Refining a minibinder against a Vibrio splendidus phage tail protein

An arginine stood out at this site, a positive charge beside a run of largely hydrophobic strands. It belonged to a phage tail protein from Vibrio splendidus, possibly a single domain of it, which was the target for a 93-residue minibinder. All structures and binding effects described here were predicted by computation, and none was measured.

Target sequence: MAVITIAGEQLIARKQQAKQPLVIREFVLAYVPNLDPLIPPRRDQSLPTSGQIVFRSAPTRSACVNGNEVVYSLILDNTVGNFQFNWLGLVSEEGVLISANHMVVQS

Starting binder: GSAPSHYPAPARVNGRRIAFFSILPRVDKDELEESRREYKRDVRRFLEEDEELAEFGFDLDGIEEVIDEIFDEIEESGSFDGLLIHFFFPYAN

Folding the sequences together gives this model.
Amino acid sequence: MAVITIAGEQLIARKQQAKQPLVIREFVLAYVPNLDPLIPPRRDQSLPTSGQIVFRSAPTRSACVNGNEVVYSLILDNTVGNFQFNWLGLVSEEGVLISANHMVVQS
Amino acid sequence: GSAPSHYPAPARVNGRRIAFFSILPRVDKDELEESRREYKRDVRRFLEEDEELAEFGFDLDGIEEVIDEIFDEIEESGSFDGLLIHFFFPYAN
Repeated sequence: MAVITIAGEQLIARKQQAKQPLVIREFVLAYVPNLDPLIPPRRDQSLPTSGQIVFRSAPTRSACVNGNEVVYSLILDNTVGNFQFNWLGLVSEEGVLISANHMVVQS
Repeated sequence: GSAPSHYPAPARVNGRRIAFFSILPRVDKDELEESRREYKRDVRRFLEEDEELAEFGFDLDGIEEVIDEIFDEIEESGSFDGLLIHFFFPYAN
């Protein structure tokens, strides 16, 4: 289940009004114990604790499809190690958690 | 362990902003081209069949071109454990 956070909505609205791009600094992957992937994240959520964060990295690619659509991607290869995650978030260059996603545990 | 395919529900902001996450499970290199075609088909179907998403008139050909660029990068890297795609539609008029 995915949400855009309240802080993310506010940042996106400011960027749109100012006609400035939203820039994603990093993907954050975490393992949150006892996470139910069917329950949406809280919209006022902050990042998981540092002990729960298992990986973070700048996007491998960001691409503008048109003036209104941007795709951010992260490619994980077999050199990044083996870990499990059930939580994914995007953090802006301003340090704002834009979105959060609860998922079935991935490896 | 391999992860299952995941096409999350879109997230909305102010009724017009769309974001969704897609996780491509691990595939062998010789399955990569089939995965590319399947992923493009699934994304197009998702964007066309969802009542709210279809109203936005996404540039589906442009989205598929970006998907192709991502898969080309995966092929050049020579390895693949997962692909995380997050679509933002931060401004809708």

In the starting model, the binder's third strand paired with the target strand running from Val70 to Leu76. The binder's third helix lay over target Ala63, Val65, Val71 and Ile75, and its Glu69 and Glu73 formed salt bridges with that arginine, Arg61. Each mutation was made in the incumbent, the best binder so far.

The first design carried Phe88Leu, in the binder's pairing strand. The phenylalanine had packed against target Leu22 and Tyr72 and shared a backbone hydrogen bond with target Val70. Predicted binding was essentially unchanged. Leucine kept those contacts and also reached target Ile24, suggesting that an aromatic ring was dispensable in this pose.

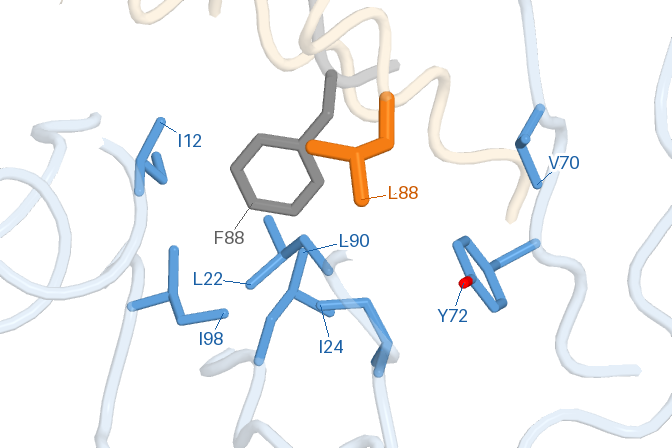
Phe88Leu near target Leu22, Ile24, Val70 and Tyr72, with the old side chain gray, the new one orange and target residues blue. Throughout, dashed lines are the polar contacts of just the one model drawn; the text goes by what most predictions agree on, which may be fewer bonds.

Ile74Phe enlarged a residue in the binder's third helix that had rested on target Ile75. By the score, the design was level with the incumbent. The ring met the same isoleucine and found no new partner, while binder Phe88 lost its backbone bond and Tyr91 left target Gln16.

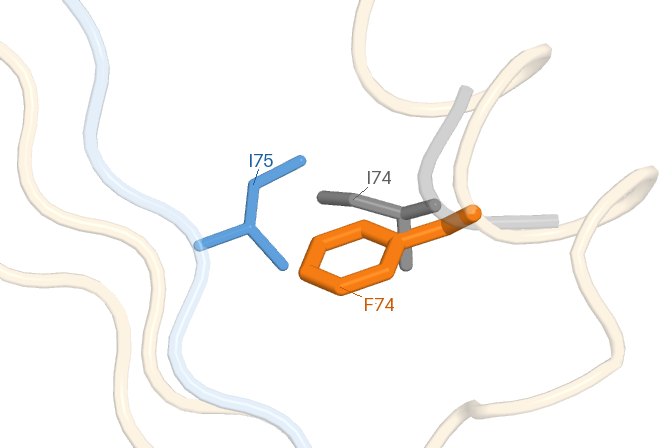
Ile74Phe beside target Ile75.

Phe58Val shrank a binder loop residue that had only grazed target Glu69. The model rated binding about as likely as before. Valine was equally peripheral, yet the pose shifted, with binder Phe87 taking over from His86 as the backbone partner of target Tyr72. The strand could apparently sit in more than one register.

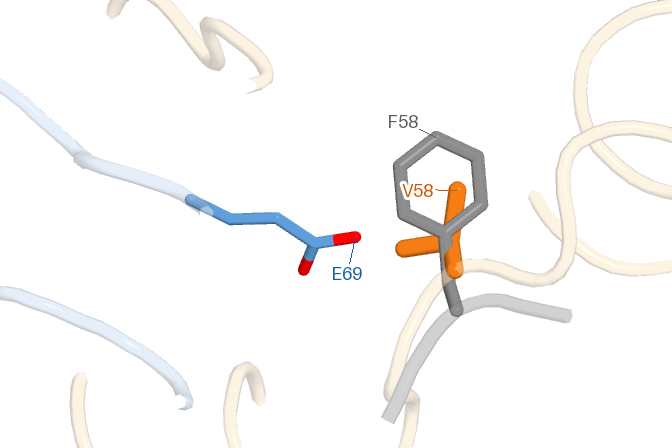
Phe58Val beside target Glu69.

His86Ile put a hydrophobic side chain in the middle of the pairing strand, where histidine had bonded to the backbone of target Tyr72 and packed on target Leu90. Little change in binding was predicted. Isoleucine lay against target Phe27 instead, and the backbone bonds made by binder residues 81 and 86 were lost, perhaps offsetting the new packing.

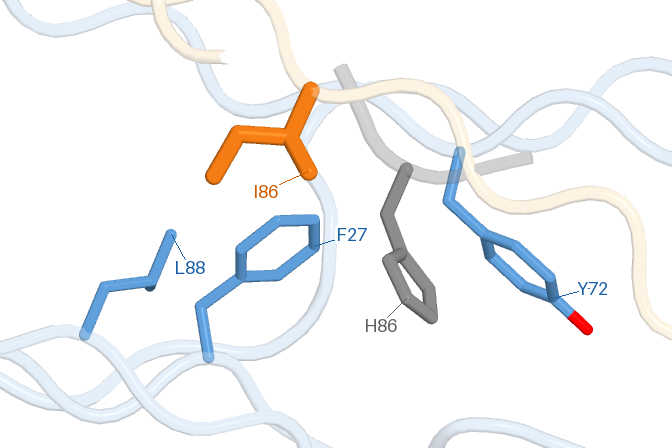
His86Ile near target Phe27, Tyr72 and Leu88, with the old binder overlaid on the new pose.

Asp81Ile removed a charge from the loop leading into that strand. The aspartate had touched target Leu76 and Asn78, with a backbone bond to Leu76. The design was neither superior nor inferior by the score. Isoleucine merely brushed target Leu76 and Asp77, so the aspartate's contacts seemed to have contributed little.

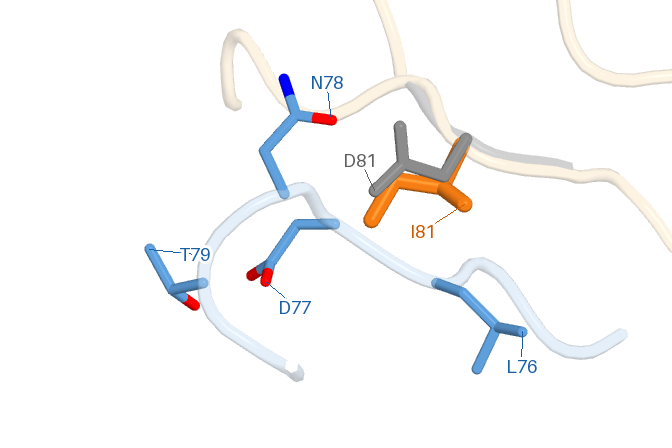
Asp81Ile near target Leu76, Asp77 and Asn78.

Asp81Phe replaced the same aspartate, beside target Leu76 and Asn78, with an aromatic ring. Predicted binding stayed about where it was. Phenylalanine packed on Leu76, and binder Leu83 displaced Leu84 as the backbone partner of target Leu74. Neither hydrophobic replacement paid off, possibly because this end of the strand was loosely seated.

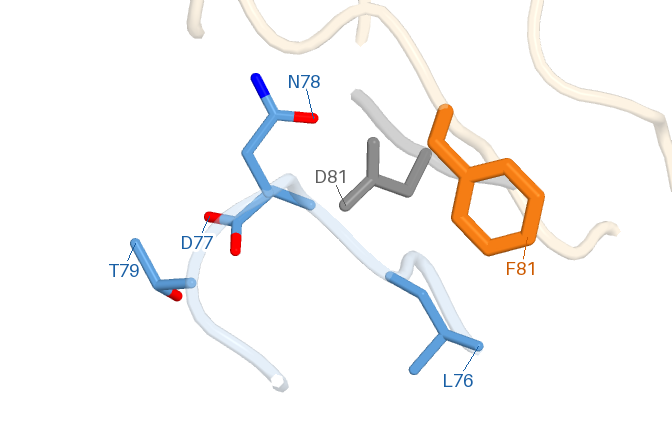
Asp81Phe near target Leu76, Asp77 and Asn78.

Phe87Tyr added a hydroxyl to a binder strand residue that had packed on target Val71. The result was about as likely to bind as the incumbent, by the model. In a shifted pose, tyrosine met target Phe27, Leu88 and Leu90, paired with the Tyr72 backbone and hydrogen-bonded to Asn101. Binder Glu73 and Ile74 both left target Ile75, however, which may have cancelled the gain.

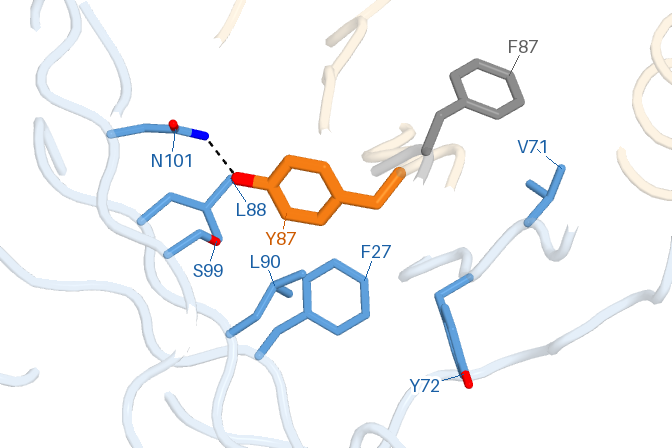
Phe87Tyr among target Phe27, Val71, Tyr72, Leu88, Leu90 and Asn101.

His86Gln exchanged the histidine that had paired with target Tyr72 and touched Leu90 for a flexible amide. It was predicted to boost binding greatly, and the design became the incumbent. The pose shifted, and glutamine packed against target Val71 and Ser73 while hydrogen-bonding to the serine. Binder Phe21 reached target Leu90 and binder Ile70 reached Arg61, while binder Asp81 and Gly82 gave up their backbone bonds to Leu76.

The new neighbors of residue 86 lay on the other face of the target strand, implying that the pairing had slipped by one residue. Similar slips with Phe58Val and Phe87Tyr had brought no advantage, nor had isoleucine at position 86. Glutamine probably helped by securing this register with a polar partner for Ser73.

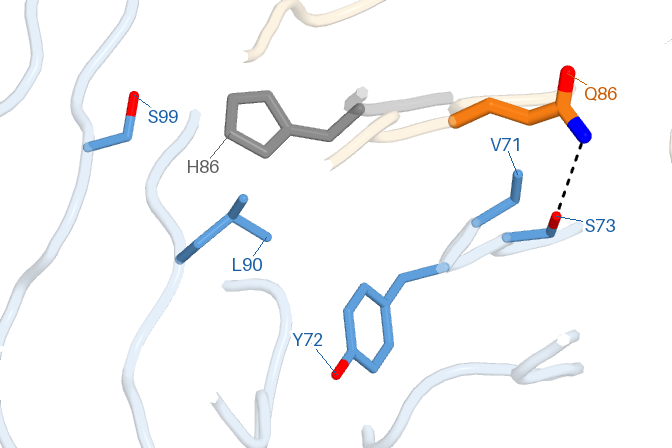
His86Gln near target Val71, Tyr72, Ser73 and Leu90.

Pro90Ala, made on the Gln86 background, altered the far end of the binder strand, where proline had made only glancing contact with target Asn68 and Glu69. The design was superior by the score and took over as incumbent. Alanine packed on target Glu69, although binder Ala11 and Val13 came away from target Ile4. Proline lacks an amide hydrogen and restricts the backbone, so removing it plausibly let the strand settle more regularly.

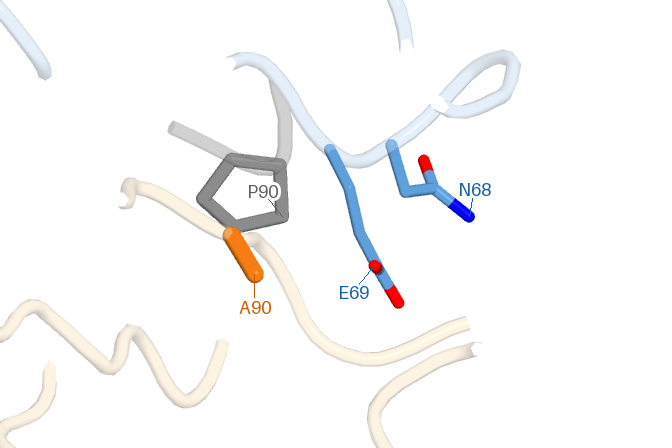
Pro90Ala beside target Asn68 and Glu69.

Phe58Thr placed a small polar residue in the binder loop where phenylalanine had skimmed target Glu69. This design was far less likely to bind, by the model. Threonine hardly touched the target either, but binder Ile70 lost Arg61, and binder Leu83 lost both its backbone bond to Leu76 and its packing on target Phe85. Such distant effects hinted that the ring supported the binder's own structure.

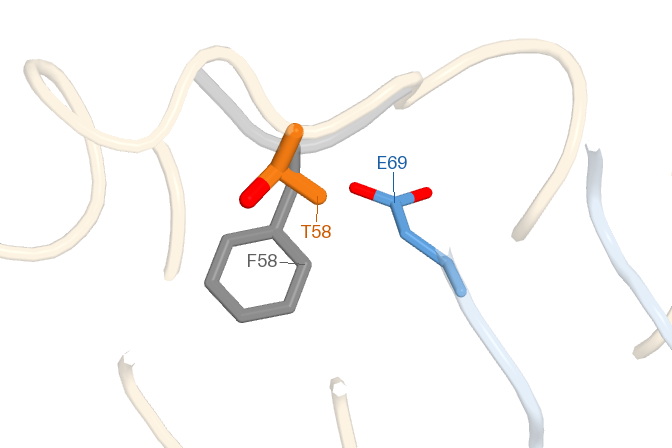
Phe58Thr beside target Glu69.

Phe89Trp enlarged a binder strand residue that had packed on target Ile12 and Val70 and paired with the Val70 backbone. The mutation was predicted to diminish binding. Tryptophan retained Ile12 and the backbone bond but lost the packing on Val70, and new contacts from binder Arg17 and Asn93 did not compensate. The indole was probably too bulky to sit as the phenyl ring had.

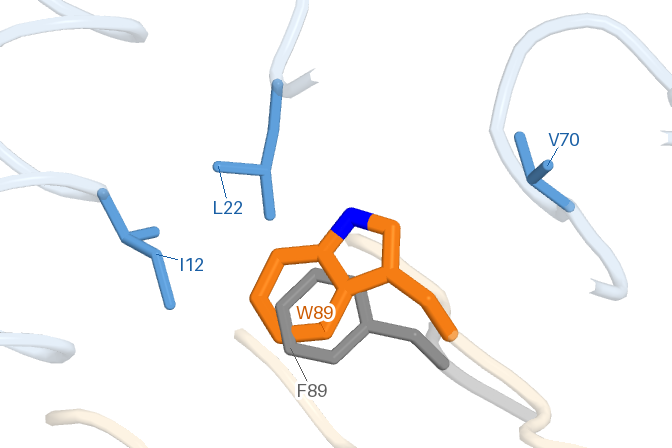
Phe89Trp near target Ile12, Leu22 and Val70.

Asn14His changed a binder loop residue that had packed on target Ala13 and hydrogen-bonded to its backbone. The score hardly separated it from the incumbent. Histidine lay against target Arg43 instead, so the bond to Ala13 appeared to be replaceable.

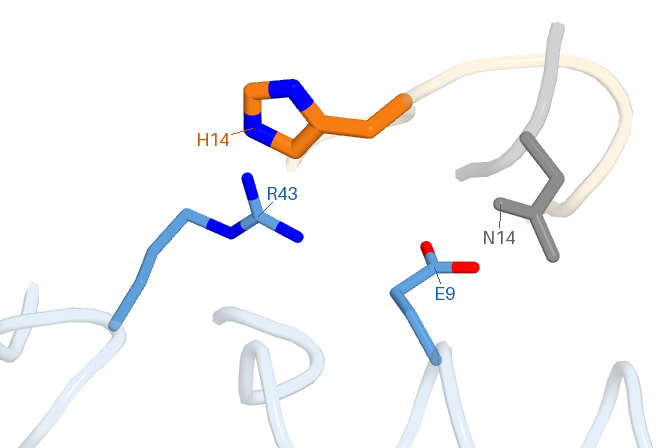
Asn14His near target Glu9 and Arg43, with the old binder overlaid on the new pose.

Ile63Tyr introduced a large polar aromatic into the binder's third helix, where isoleucine had rested on target Val65. It was inferior by the score. Tyrosine kept Val65, added target Val71 and Glu69, and hydrogen-bonded to the glutamate. These richer contacts did not explain the decline, though crowding between helix and sheet was a possibility.

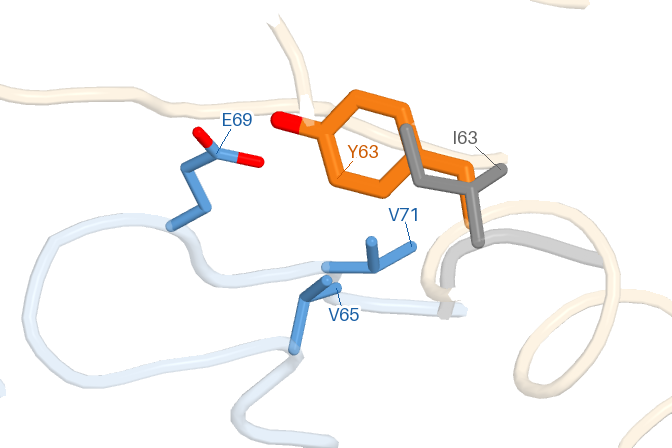
Ile63Tyr near target Val65, Glu69 and Val71.

Phe80Tyr modified a binder loop residue that had just reached target Asp77. No real effect on binding was predicted. Tyrosine made only faint contact with target Asp77 and Asn78, and its hydroxyl found no hydrogen-bond partner on the target.

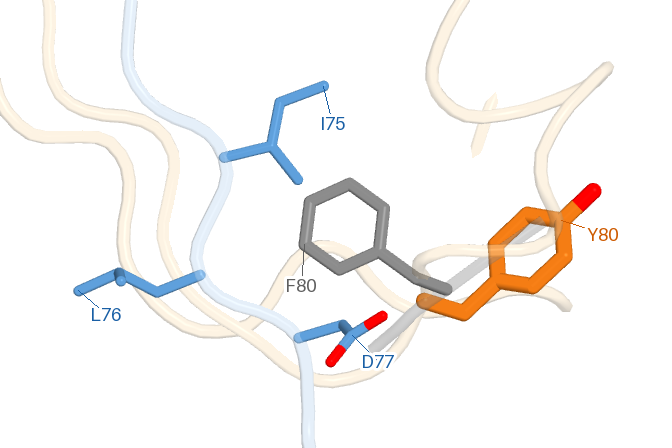
Phe80Tyr near target Ile75, Leu76 and Asp77.

Phe58Val was then made in the Gln86 and Ala90 background, again removing the ring that had grazed target Glu69. It was predicted to diminish binding sharply. Valine packed on that glutamate, but binder Gln86 lost its packing on Ser73 and binder Phe87 left Ser99. With both threonine and valine costly, lost bulk seemed a better explanation than polarity. Since the starting binder had tolerated valine, any supporting role for the ring apparently depended on the background.

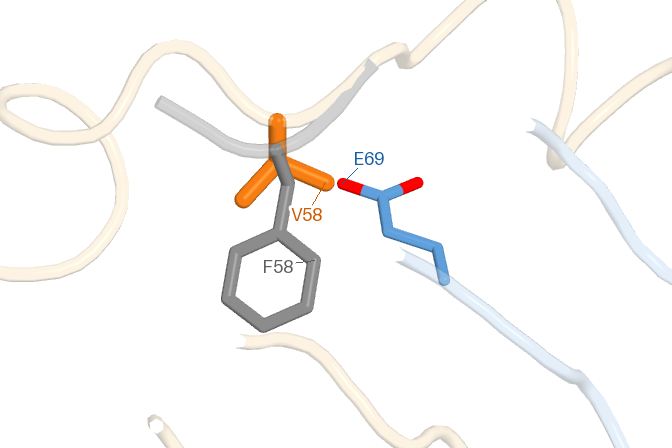
Phe58Val beside target Glu69.

Gly62Ser added a side chain in the binder's third helix, where glycine had sat at the fringe of target Val65. The model judged the design less likely to bind. Serine only brushed target Val65, Asn66 and Glu69, while binder Asp59 lost its packing on Val65. Even this small addition may have hindered the helix's close approach.

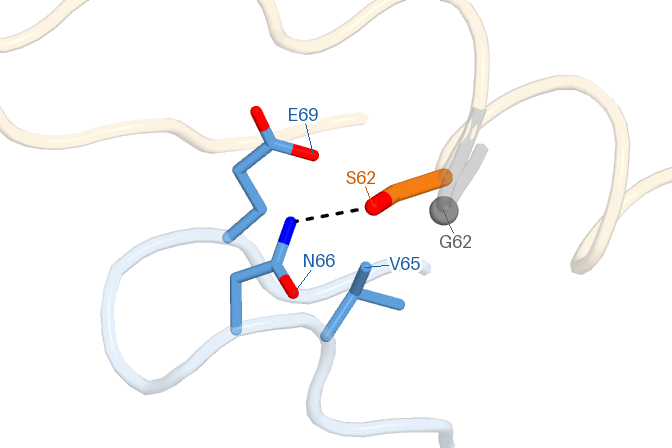
Gly62Ser near target Val65, Asn66 and Glu69.

His6Asp put a negative charge near the binder's amino terminus, where histidine had packed on target Met1. The design was on a par with the incumbent by the score. Aspartate kept the same contact, suggesting that this edge was fairly indifferent to side-chain chemistry.

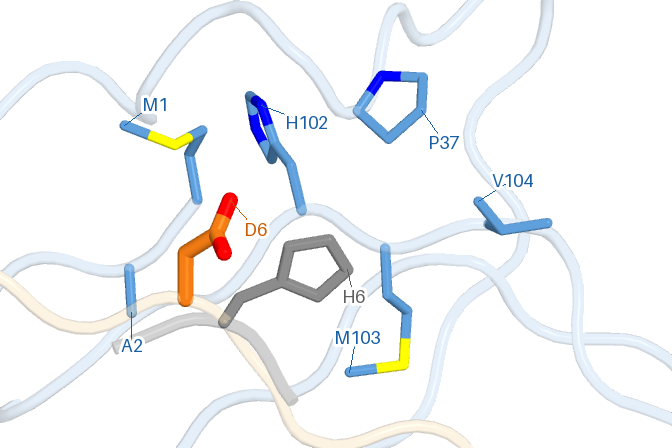
His6Asp near target Met1, Ala2 and Met103.

The best design overall carried His86Gln and Pro90Ala. It was far superior to the start by the score, and its interface was predicted with confidence.

Final binder: GSAPSHYPAPARVNGRRIAFFSILPRVDKDELEESRREYKRDVRRFLEEDEELAEFGFDLDGIEEVIDEIFDEIEESGSFDGLLIQFFFAYAN

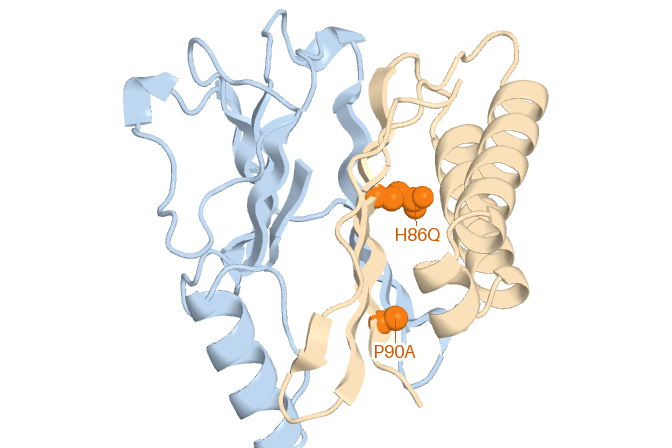
The whole final complex, with the target pale blue, the binder pale orange and the side chains that differ from the start as orange spheres.

For this target, the predictions favored a strand paired along the exposed edge of its sheet, with binder Leu83, Ile85, Phe87, Phe89 and Tyr91 bonded to the backbones of target Leu76, Leu74, Tyr72, Val70 and Asn68, respectively. That face of the binder strand was hydrophobic: Ile85 met target Phe27, Leu29 and Leu88, Phe87 met Tyr72 and Leu90, and Phe89 met Ile12 and Val70. On the opposite face, the model preferred glutamine at binder position 86, hydrogen-bonded to target Ser73, and alanine over proline at 90.

The favored pose also laid compact hydrophobic helix residues, binder Ile63, Val66, Ile70 and Ile74, over target Val65, Ala63, Val71 and Ile75. Binder Glu69 and Glu73 complemented Arg61, although those salt bridges were never tested by mutation. The predictions argued against extra bulk at binder positions 62, 63 and 89, and against shrinking Phe58 in this pose, however little it touched the target. Peripheral changes at binder positions 6, 14 and 80 made little difference, and added contacts alone were a poor guide to predicted binding.